# Fitting a helical minibinder to a GrpB family protein

A lysine projects from a beta strand of the target, a GrpB family protein, with a histidine and a phenylalanine nearby. A three-helix minibinder is modelled against the target's strands and the surrounding loops and helices.

Target sequence: MALTSKITPYDPTWPARFLTDKPLIASAFDAELIAIHHVGSTSVPGLAAKPELDVLIEVHAHRNTSTRDEVLMALGYVRGSDLSEGHHFYRRNVDGIRTHKLHVCTRDHLTITQMLGFRDLLRRDASIRQQYETLKLQLESSNTGGMAEYLEKKAPFIIAALLHAGMGSCRDKAKIRTFVL

Starting binder: MKKTVAEARKDQANKLISKIEKLKKKIKSGKGTEEDKKELENLQDGFFELMELLSDEDPGAALEKIRKLEKAQ

The predicted pose of the binder on its target:
Amino acid sequence: MALTSKITPYDPTWPARFLTDKPLIASAFDAELIAIHHVGSTSVPGLAAKPELDVLIEVHAHRNTSTRDEVLMALGYVRGSDLSEGHHFYRRNVDGIRTHKLHVCTRDHLTITQMLGFRDLLRRDASIRQQYETLKLQLESSNTGGMAEYLEKKAPFIIAALLHAGMGSCRDKAKIRTFVL
Amino acid sequence: MKKTVAEARKDQANKLISKIEKLKKKIKSGKGTEEDKKELENLQDGFFELMELLSDEDPGAALEKIRKLEKAQ
Repeated sequence: MALTSKITPYDPTWPARFLTDKPLIASAFDAELIAIHHVGSTSVPGLAAKPELDVLIEVHAHRNTSTRDEVLMALGYVRGSDLSEGHHFYRRNVDGIRTHKLHVCTRDHLTITQMLGFRDLLRRDASIRQQYETLKLQLESSNTGGMAEYLEKKAPFIIAALLHAGMGSCRDKAKIRTFVL
Repeated sequence: MKKTVAEARKDQANKLISKIEKLKKKIKSGKGTEEDKKELENLQDGFFELMELLSDEDPGAALEKIRKLEKAQ
């Protein structure tokens, strides 16, 4: 299902909403809980984003998931499909609009390093943050249905992102430069 | 077997696409249950979430997928 939310300017209340949600989300876990992080674009001050909070939850192992699912459901978080092995996903909608996404990952899952690393990059590098914001806004206007069509419509975004990342990260990869040309 | 993060996420995206297409066919033929319709919604949400992660975390991996689809055309 396509999301109905549009990208908005950064809302300085997003960190406070995360801090309010954090202890409630934590109540669904026990000794397996390691950490709860605010991630995604709403965790980056000054970055325009959809008003959908991404929360990354680190655990030692997935334990008592039936009980966890029930507690999270009582808080409004519905279990979705796993995004990869060890990466459980929940969503929260209010009046049909997505407000939260929860990512529950086992320790050492690659998503943990990537989500925190990208967040920290966007927090510290205003030039990359601005380029990423521009690309997200450009892509929002071109989003249409269909799985194969969705992938094909992403090609202009991917090409533009590689050009900007080549200025700040993976610019020396010959494969990427070949496809830009 | 060592996979890059990009390759692992492409594999997951392909698995989600296959499951989604099977459920769409079942529902369109009139054989879908309410559980099947709910599962389809969950899988579609998971697919869009995975594609957003790929765009945010590894644009090179997403480009490789698109390039392979274009060549298969």

All structures and binding effects here are computed estimates that still await experimental testing. Each variant is compared with its parent, the best design so far, and swaps always refer to the binder.

## The strands and a neighbouring helix

Binder Glu49, on helix 2, forms a salt bridge with target Lys101 and touches Leu83, Phe89 and His103, close to the like-charged Asp54. Binder Glu70, on helix 3, has no steady contact. How does E49G+E70Q rate?

Result: Harmful, by prediction. The variant has no reliable placement on the target. Losing the salt bridge is a plausible cause, and glycine tends to loosen helices, though the swaps are not separated.

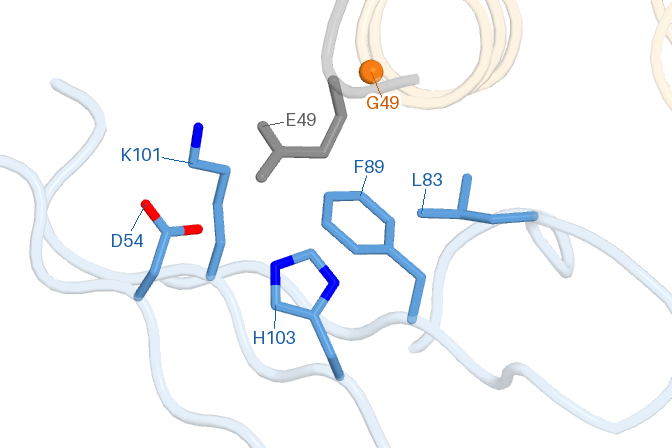
E49G, with the old side chain gray, the new residue orange, and target Asp54, Leu83, Phe89, Lys101 and His103 blue. In every panel, a dashed line is a polar contact in that particular model; the text counts only contacts that most of the models share.

E49F+L63E makes that same glutamate aromatic and adds charge at binder Leu63, which has no steady partner on the target. What is the binding outcome?

Result: Impaired predicted binding. The docking is uncertain. Phenylalanine offers bulk but cannot form a salt bridge, and L63E may also contribute.

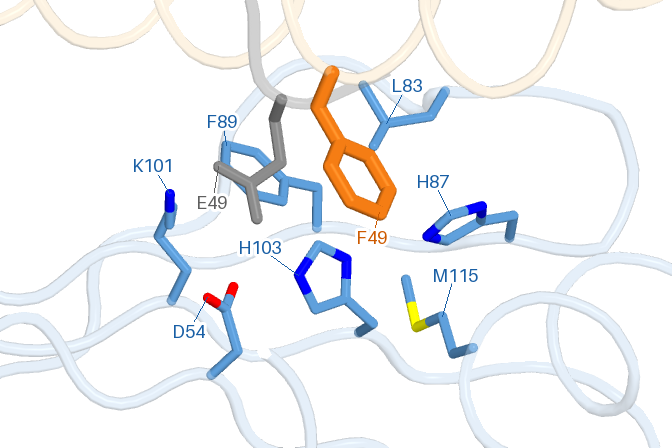
E49F among target Leu83, Phe89, Lys101 and His103.

On helix 1, binder Arg9 hydrogen-bonds to target Thr111 and Gln114. Were the binder to carry R9F, how would it fare?

Result: Likely worse than the parent, with no dependable modelled fit. A phenyl ring can supply neither hydrogen bond, which probably explains the loss.

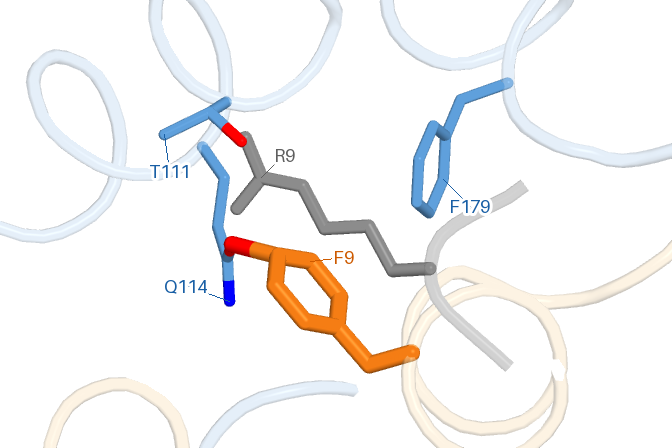
R9F beside target Thr111, Gln114 and Phe179.

F47Y+E49F adds a hydroxyl to binder Phe47, which lacks a steady contact, and again replaces the partner of target Lys101. How does this pair rate?

Result: Most likely harmful, with no settled arrangement predicted. Loss of Glu49 is a recurring thread, suggesting that its carboxylate matters, although it is never changed alone.

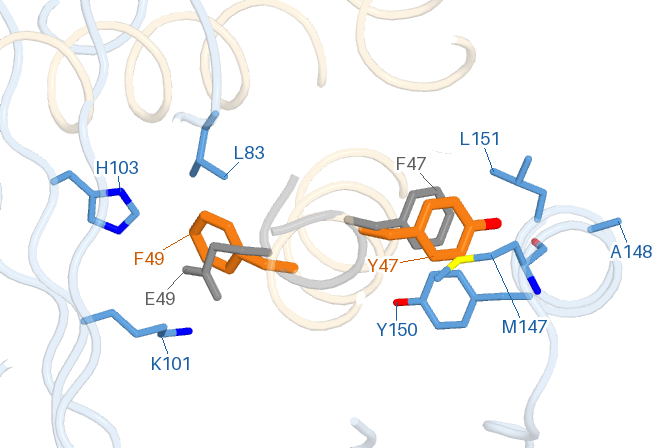
F47Y+E49F laid onto the parent's pose, with target Leu83, Lys101, His103, Met147 and Leu151.

R9T offers target Thr111 and Gln114 a small polar side chain in place of the binder's arginine. What happens to binding?

Result: It is predicted to weaken, and the binder's position becomes unclear. Threonine can hydrogen-bond, but presumably lacks the reach and multiple donors of arginine.

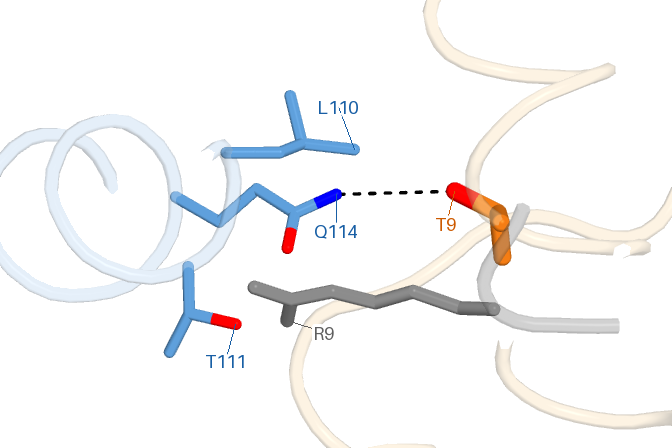
R9T near target Leu110, Thr111 and Gln114.

One helical turn away, binder Val5 rests against target Leu110. How would V5L fare?

Result: Better than the parent, by prediction, so V5L is carried forward. Leu5 touches target Leu110 and Leu181, while the binder shifts and its Glu57 leaves target Gln114. The longer hydrophobic side chain probably fits this patch more fully.

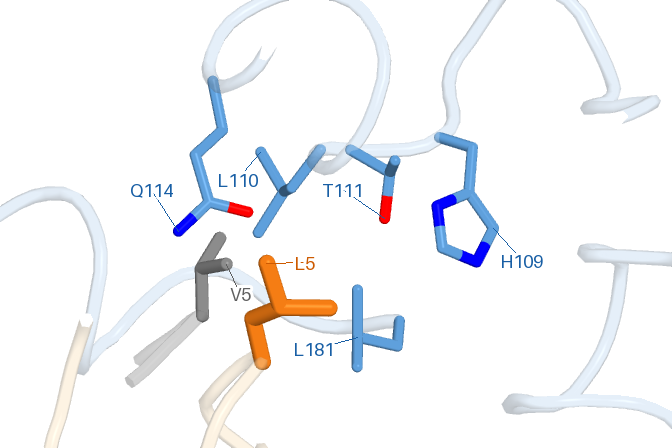
V5L with target His109, Leu110, Thr111, Gln114 and Leu181.

## The target's arginine pair

On helix 2, binder Asn42 hydrogen-bonds to target Arg91, and binder Leu53 lies against target Leu83. How does N42W+L53Y rate?

Result: Harmful, the prediction suggests, and no trustworthy complex emerges. The larger rings may crowd the interface, and the bond to Arg91 is probably lost, but neither swap can be singled out.

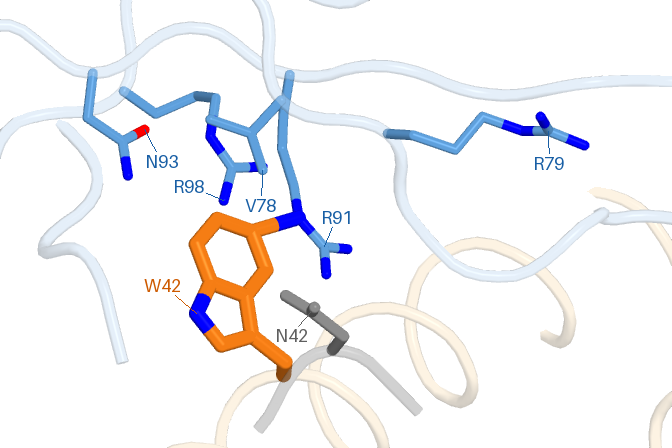
N42W near target Arg79, Arg91, Asn93 and Arg98.

Binder Asp45 forms salt bridges with target Arg91 and Arg98, while binder Ala8 has no regular partner. What is the binding outcome of A8E+D45P?

Result: Severely impaired predicted binding, with the docking unresolved. Proline removes the negative charge and may distort helix 2. That makes it the likelier culprit, though A8E could share the blame.

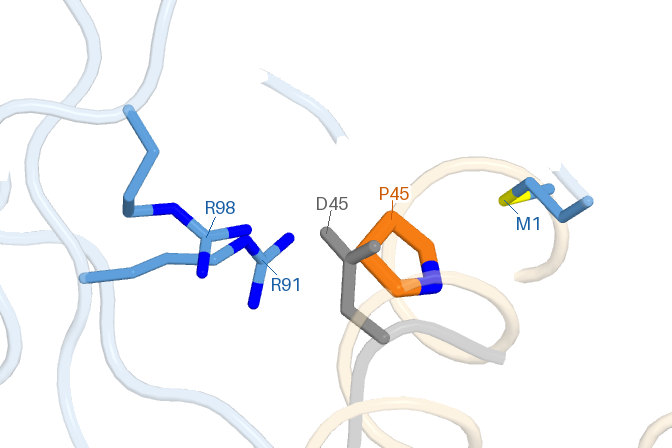
D45P with target Met1, Arg91 and Arg98.

## The target's helical face

In the current parent, binder Asp56, late in helix 2, forms a salt bridge with target Lys154. Were the binder to carry D56M, how would it fare?

Result: Far better than the parent in the modelling, and D56M is kept. Met56 touches target Gln114 and Ile158. Binder Glu49 no longer sits close to target Asp54, and binder Leu63 loses a contact with target Leu151. A longer, uncharged side chain seems to suit this partly hydrophobic area, even at the cost of a salt bridge.

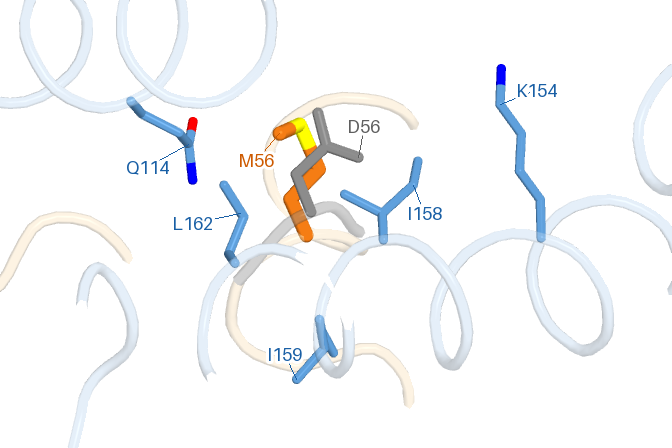
D56M among target Gln114, Lys154, Ile158, Ile159 and Leu162.

Back on helix 1, binder Leu5 still leans on target Leu110. How does L5D rate?

Result: Very harmful, by prediction. Asp5 still reaches Leu110, but binder Gln12 loses contact with target Ser84. Pressing a charge against a hydrophobic side chain probably costs hydration with little in return.

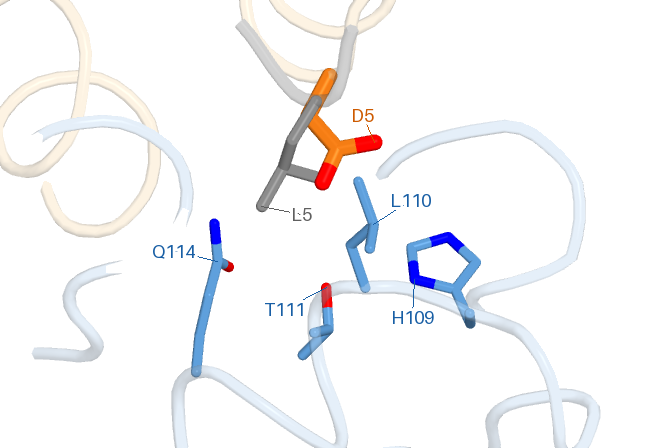
L5D beside target His109, Leu110, Thr111 and Gln114.

## The loop around target Ser81 and the helices beyond

Binder Gly46, on helix 2, only grazes target Ser81 and Leu83, and binder Lys24, on helix 1, has no lasting contact. What does K24S+G46S do to binding?

Result: Predicted binding improves, and both swaps join the parent. Ser46 nestles against target Ser81 and hydrogen-bonds to its backbone. Binder Asn42 gains a bond to the backbone of target Arg79, and binder Asp45 settles against target Arg91. Ser24 remains unengaged, so the contacts point toward G46S, but no variant isolates it.

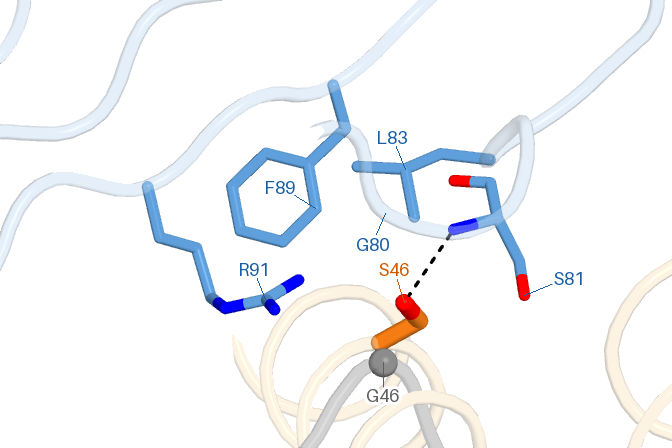
G46S with target Gly80, Ser81, Leu83, Phe89 and Arg91.

Binder Ser55, on helix 2, has no consistent partner. How would S55T fare?

Result: Likely on par with the parent in predicted binding, so it is not kept. Thr55 touches target Ala155, while binder Asp45 loses its packing against target Arg91. These small changes may cancel.

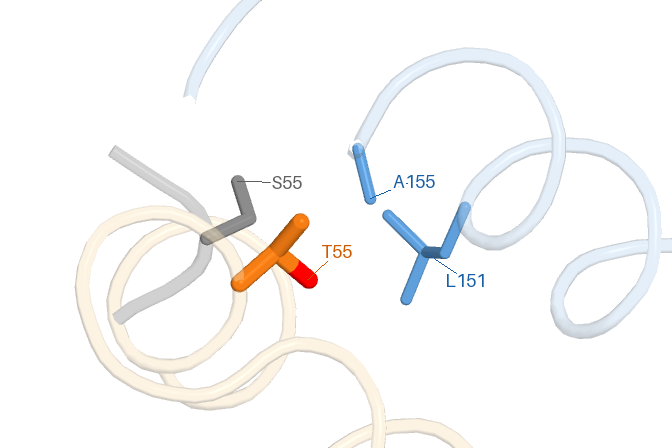
S55T near target Leu151 and Ala155.

Nearby, binder Glu52 just brushes target Met147. How does E52Y rate?

Result: Neutral, by prediction, and Glu52 stays. The tyrosine skims target Phe118, Tyr132, Leu151, Lys154 and Ile158, apparently without fitting closely enough to help.

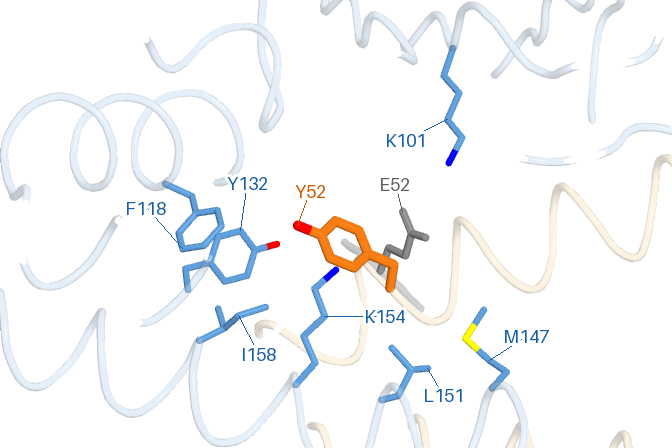
E52Y among target Phe118, Tyr132, Met147, Leu151, Lys154 and Ile158.

R9L puts an aliphatic side chain where binder Arg9 still bonds to target Thr111 and Gln114. What is the binding outcome?

Result: Greatly impaired predicted binding, with no reliable placement. Aromatic, small polar and aliphatic replacements all fall short, suggesting that this position needs both length and hydrogen-bond donors.

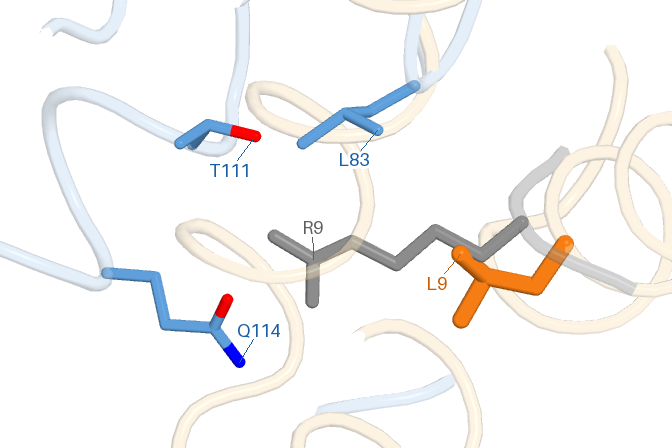
R9L laid onto the parent's pose, with target Leu83, Thr111 and Gln114.

## Hydrophobic contacts across the interface

Binder Leu53 now rests on target Met115. Were the binder to carry L53S, how would it fare?

Result: It is expected to bind worse than the parent. Ser53 holds no steady contact, although binder Met56 picks up target Leu162. Serine is probably too small and polar to replace the leucine's packing.

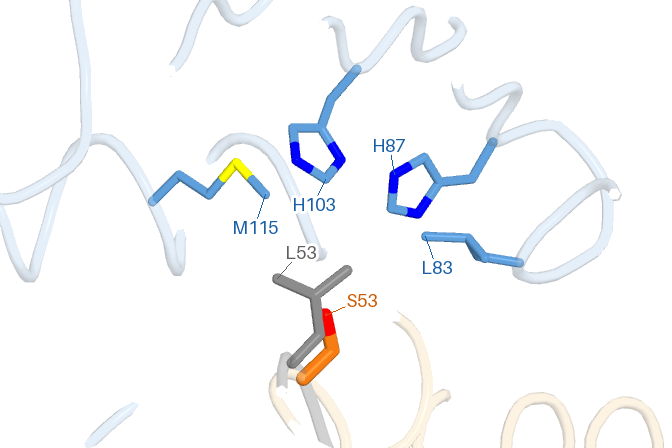
L53S with target Leu83, His87, His103 and Met115.

L53S+L63M combines that swap with one on helix 3, where binder Leu63 touches target Glu152. How does the pair rate?

Result: Harmful again, by prediction. Met63 reaches target Leu151 as well as Glu152, but this apparently cannot make up for Ser53, which still finds no partner.

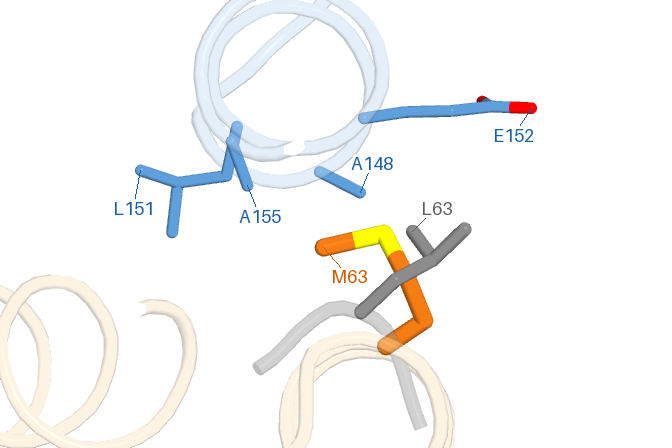
L63M near target Ala148, Leu151, Glu152 and Ala155.

Binder Lys2, in the opening loop, has no stable contact, while binder Leu16, on helix 1, meets target Ser81. What does K2R+L16I do?

Result: Predicted binding is essentially unchanged, and neither swap is kept. Arg2 stays unengaged and Ile16 retains the Ser81 contact, as might be expected of conservative swaps.

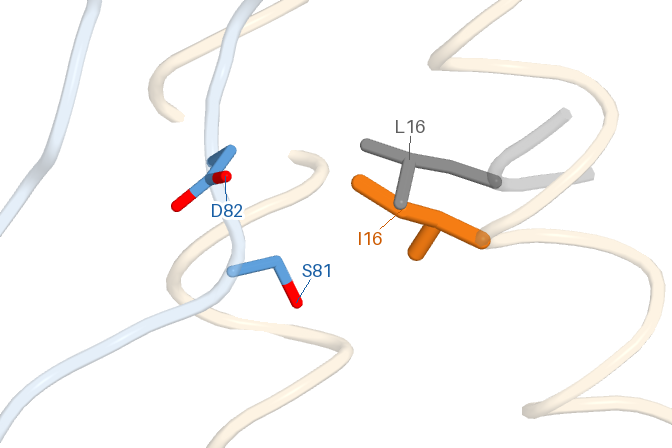
L16I beside target Ser81 and Asp82.

In this parent, binder Met56 lies against target Phe118. How would M56Q fare?

Result: About level with the parent, by prediction, so Met56 stays. Gln56 only grazes target Gln114. Binder Asn42 loses its bond to target Arg79, and binder Asp45 and Ile66 lose packing against target Arg91 and Met147, respectively. These losses do not explain the even outcome. Since glutamine serves about as well as methionine, the earlier gain may owe more to removing aspartate than to hydrophobic packing.

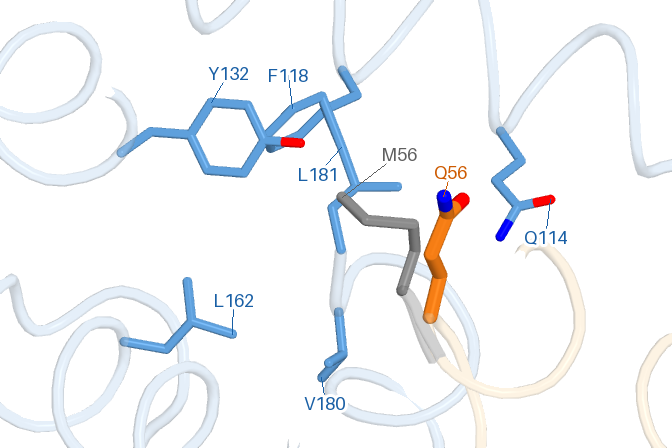
M56Q with target Gln114, Phe118, Tyr132 and Leu162.

## The whole interface

The best design carries V5L+K24S+G46S+D56M. It is predicted to bind far better than the start, with a confidently modelled interface.

Final binder: MKKTLAEARKDQANKLISKIEKLSKKIKSGKGTEEDKKELENLQDSFFELMELLSMEDPGAALEKIRKLEKAQ

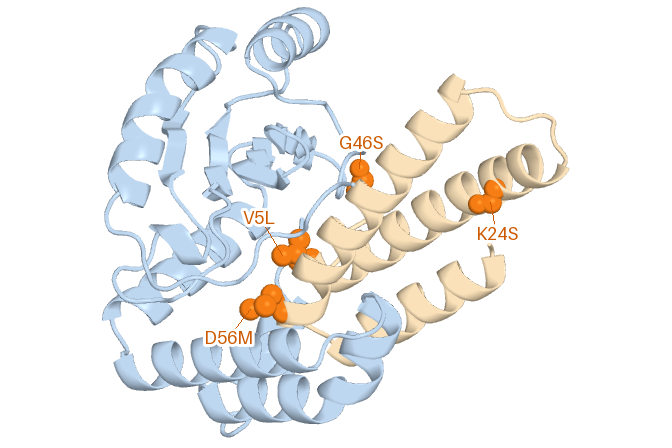
The final complex, with the target pale blue, the binder pale orange, and side chains that differ from the start as orange spheres.

The predictions favor a binder with polar anchors: Arg9 reaching target Thr111 and Gln114, Asp45 paired with target Arg91 and Arg98, and Glu49 paired with target Lys101. The evidence is cleanest for Arg9, since the two acids change only alongside other residues. Binder Gln12, Asn42 and Ser46 add hydrogen bonds to the target's loop backbone at Asp82, Arg79 and Ser81, respectively.

Around these anchors, the predictions favor leucine at binder positions 5 and 53, facing target Leu110 and Met115, and a long, uncharged side chain such as methionine or glutamine at 56. Binder Phe48, Leu63 and Ile66 add packing along the target's stretch from Met147 to Glu152. The changes to avoid are aspartate at binder position 5 or 56, serine at 53, replacement of the charged anchors and, probably, proline within helix 2.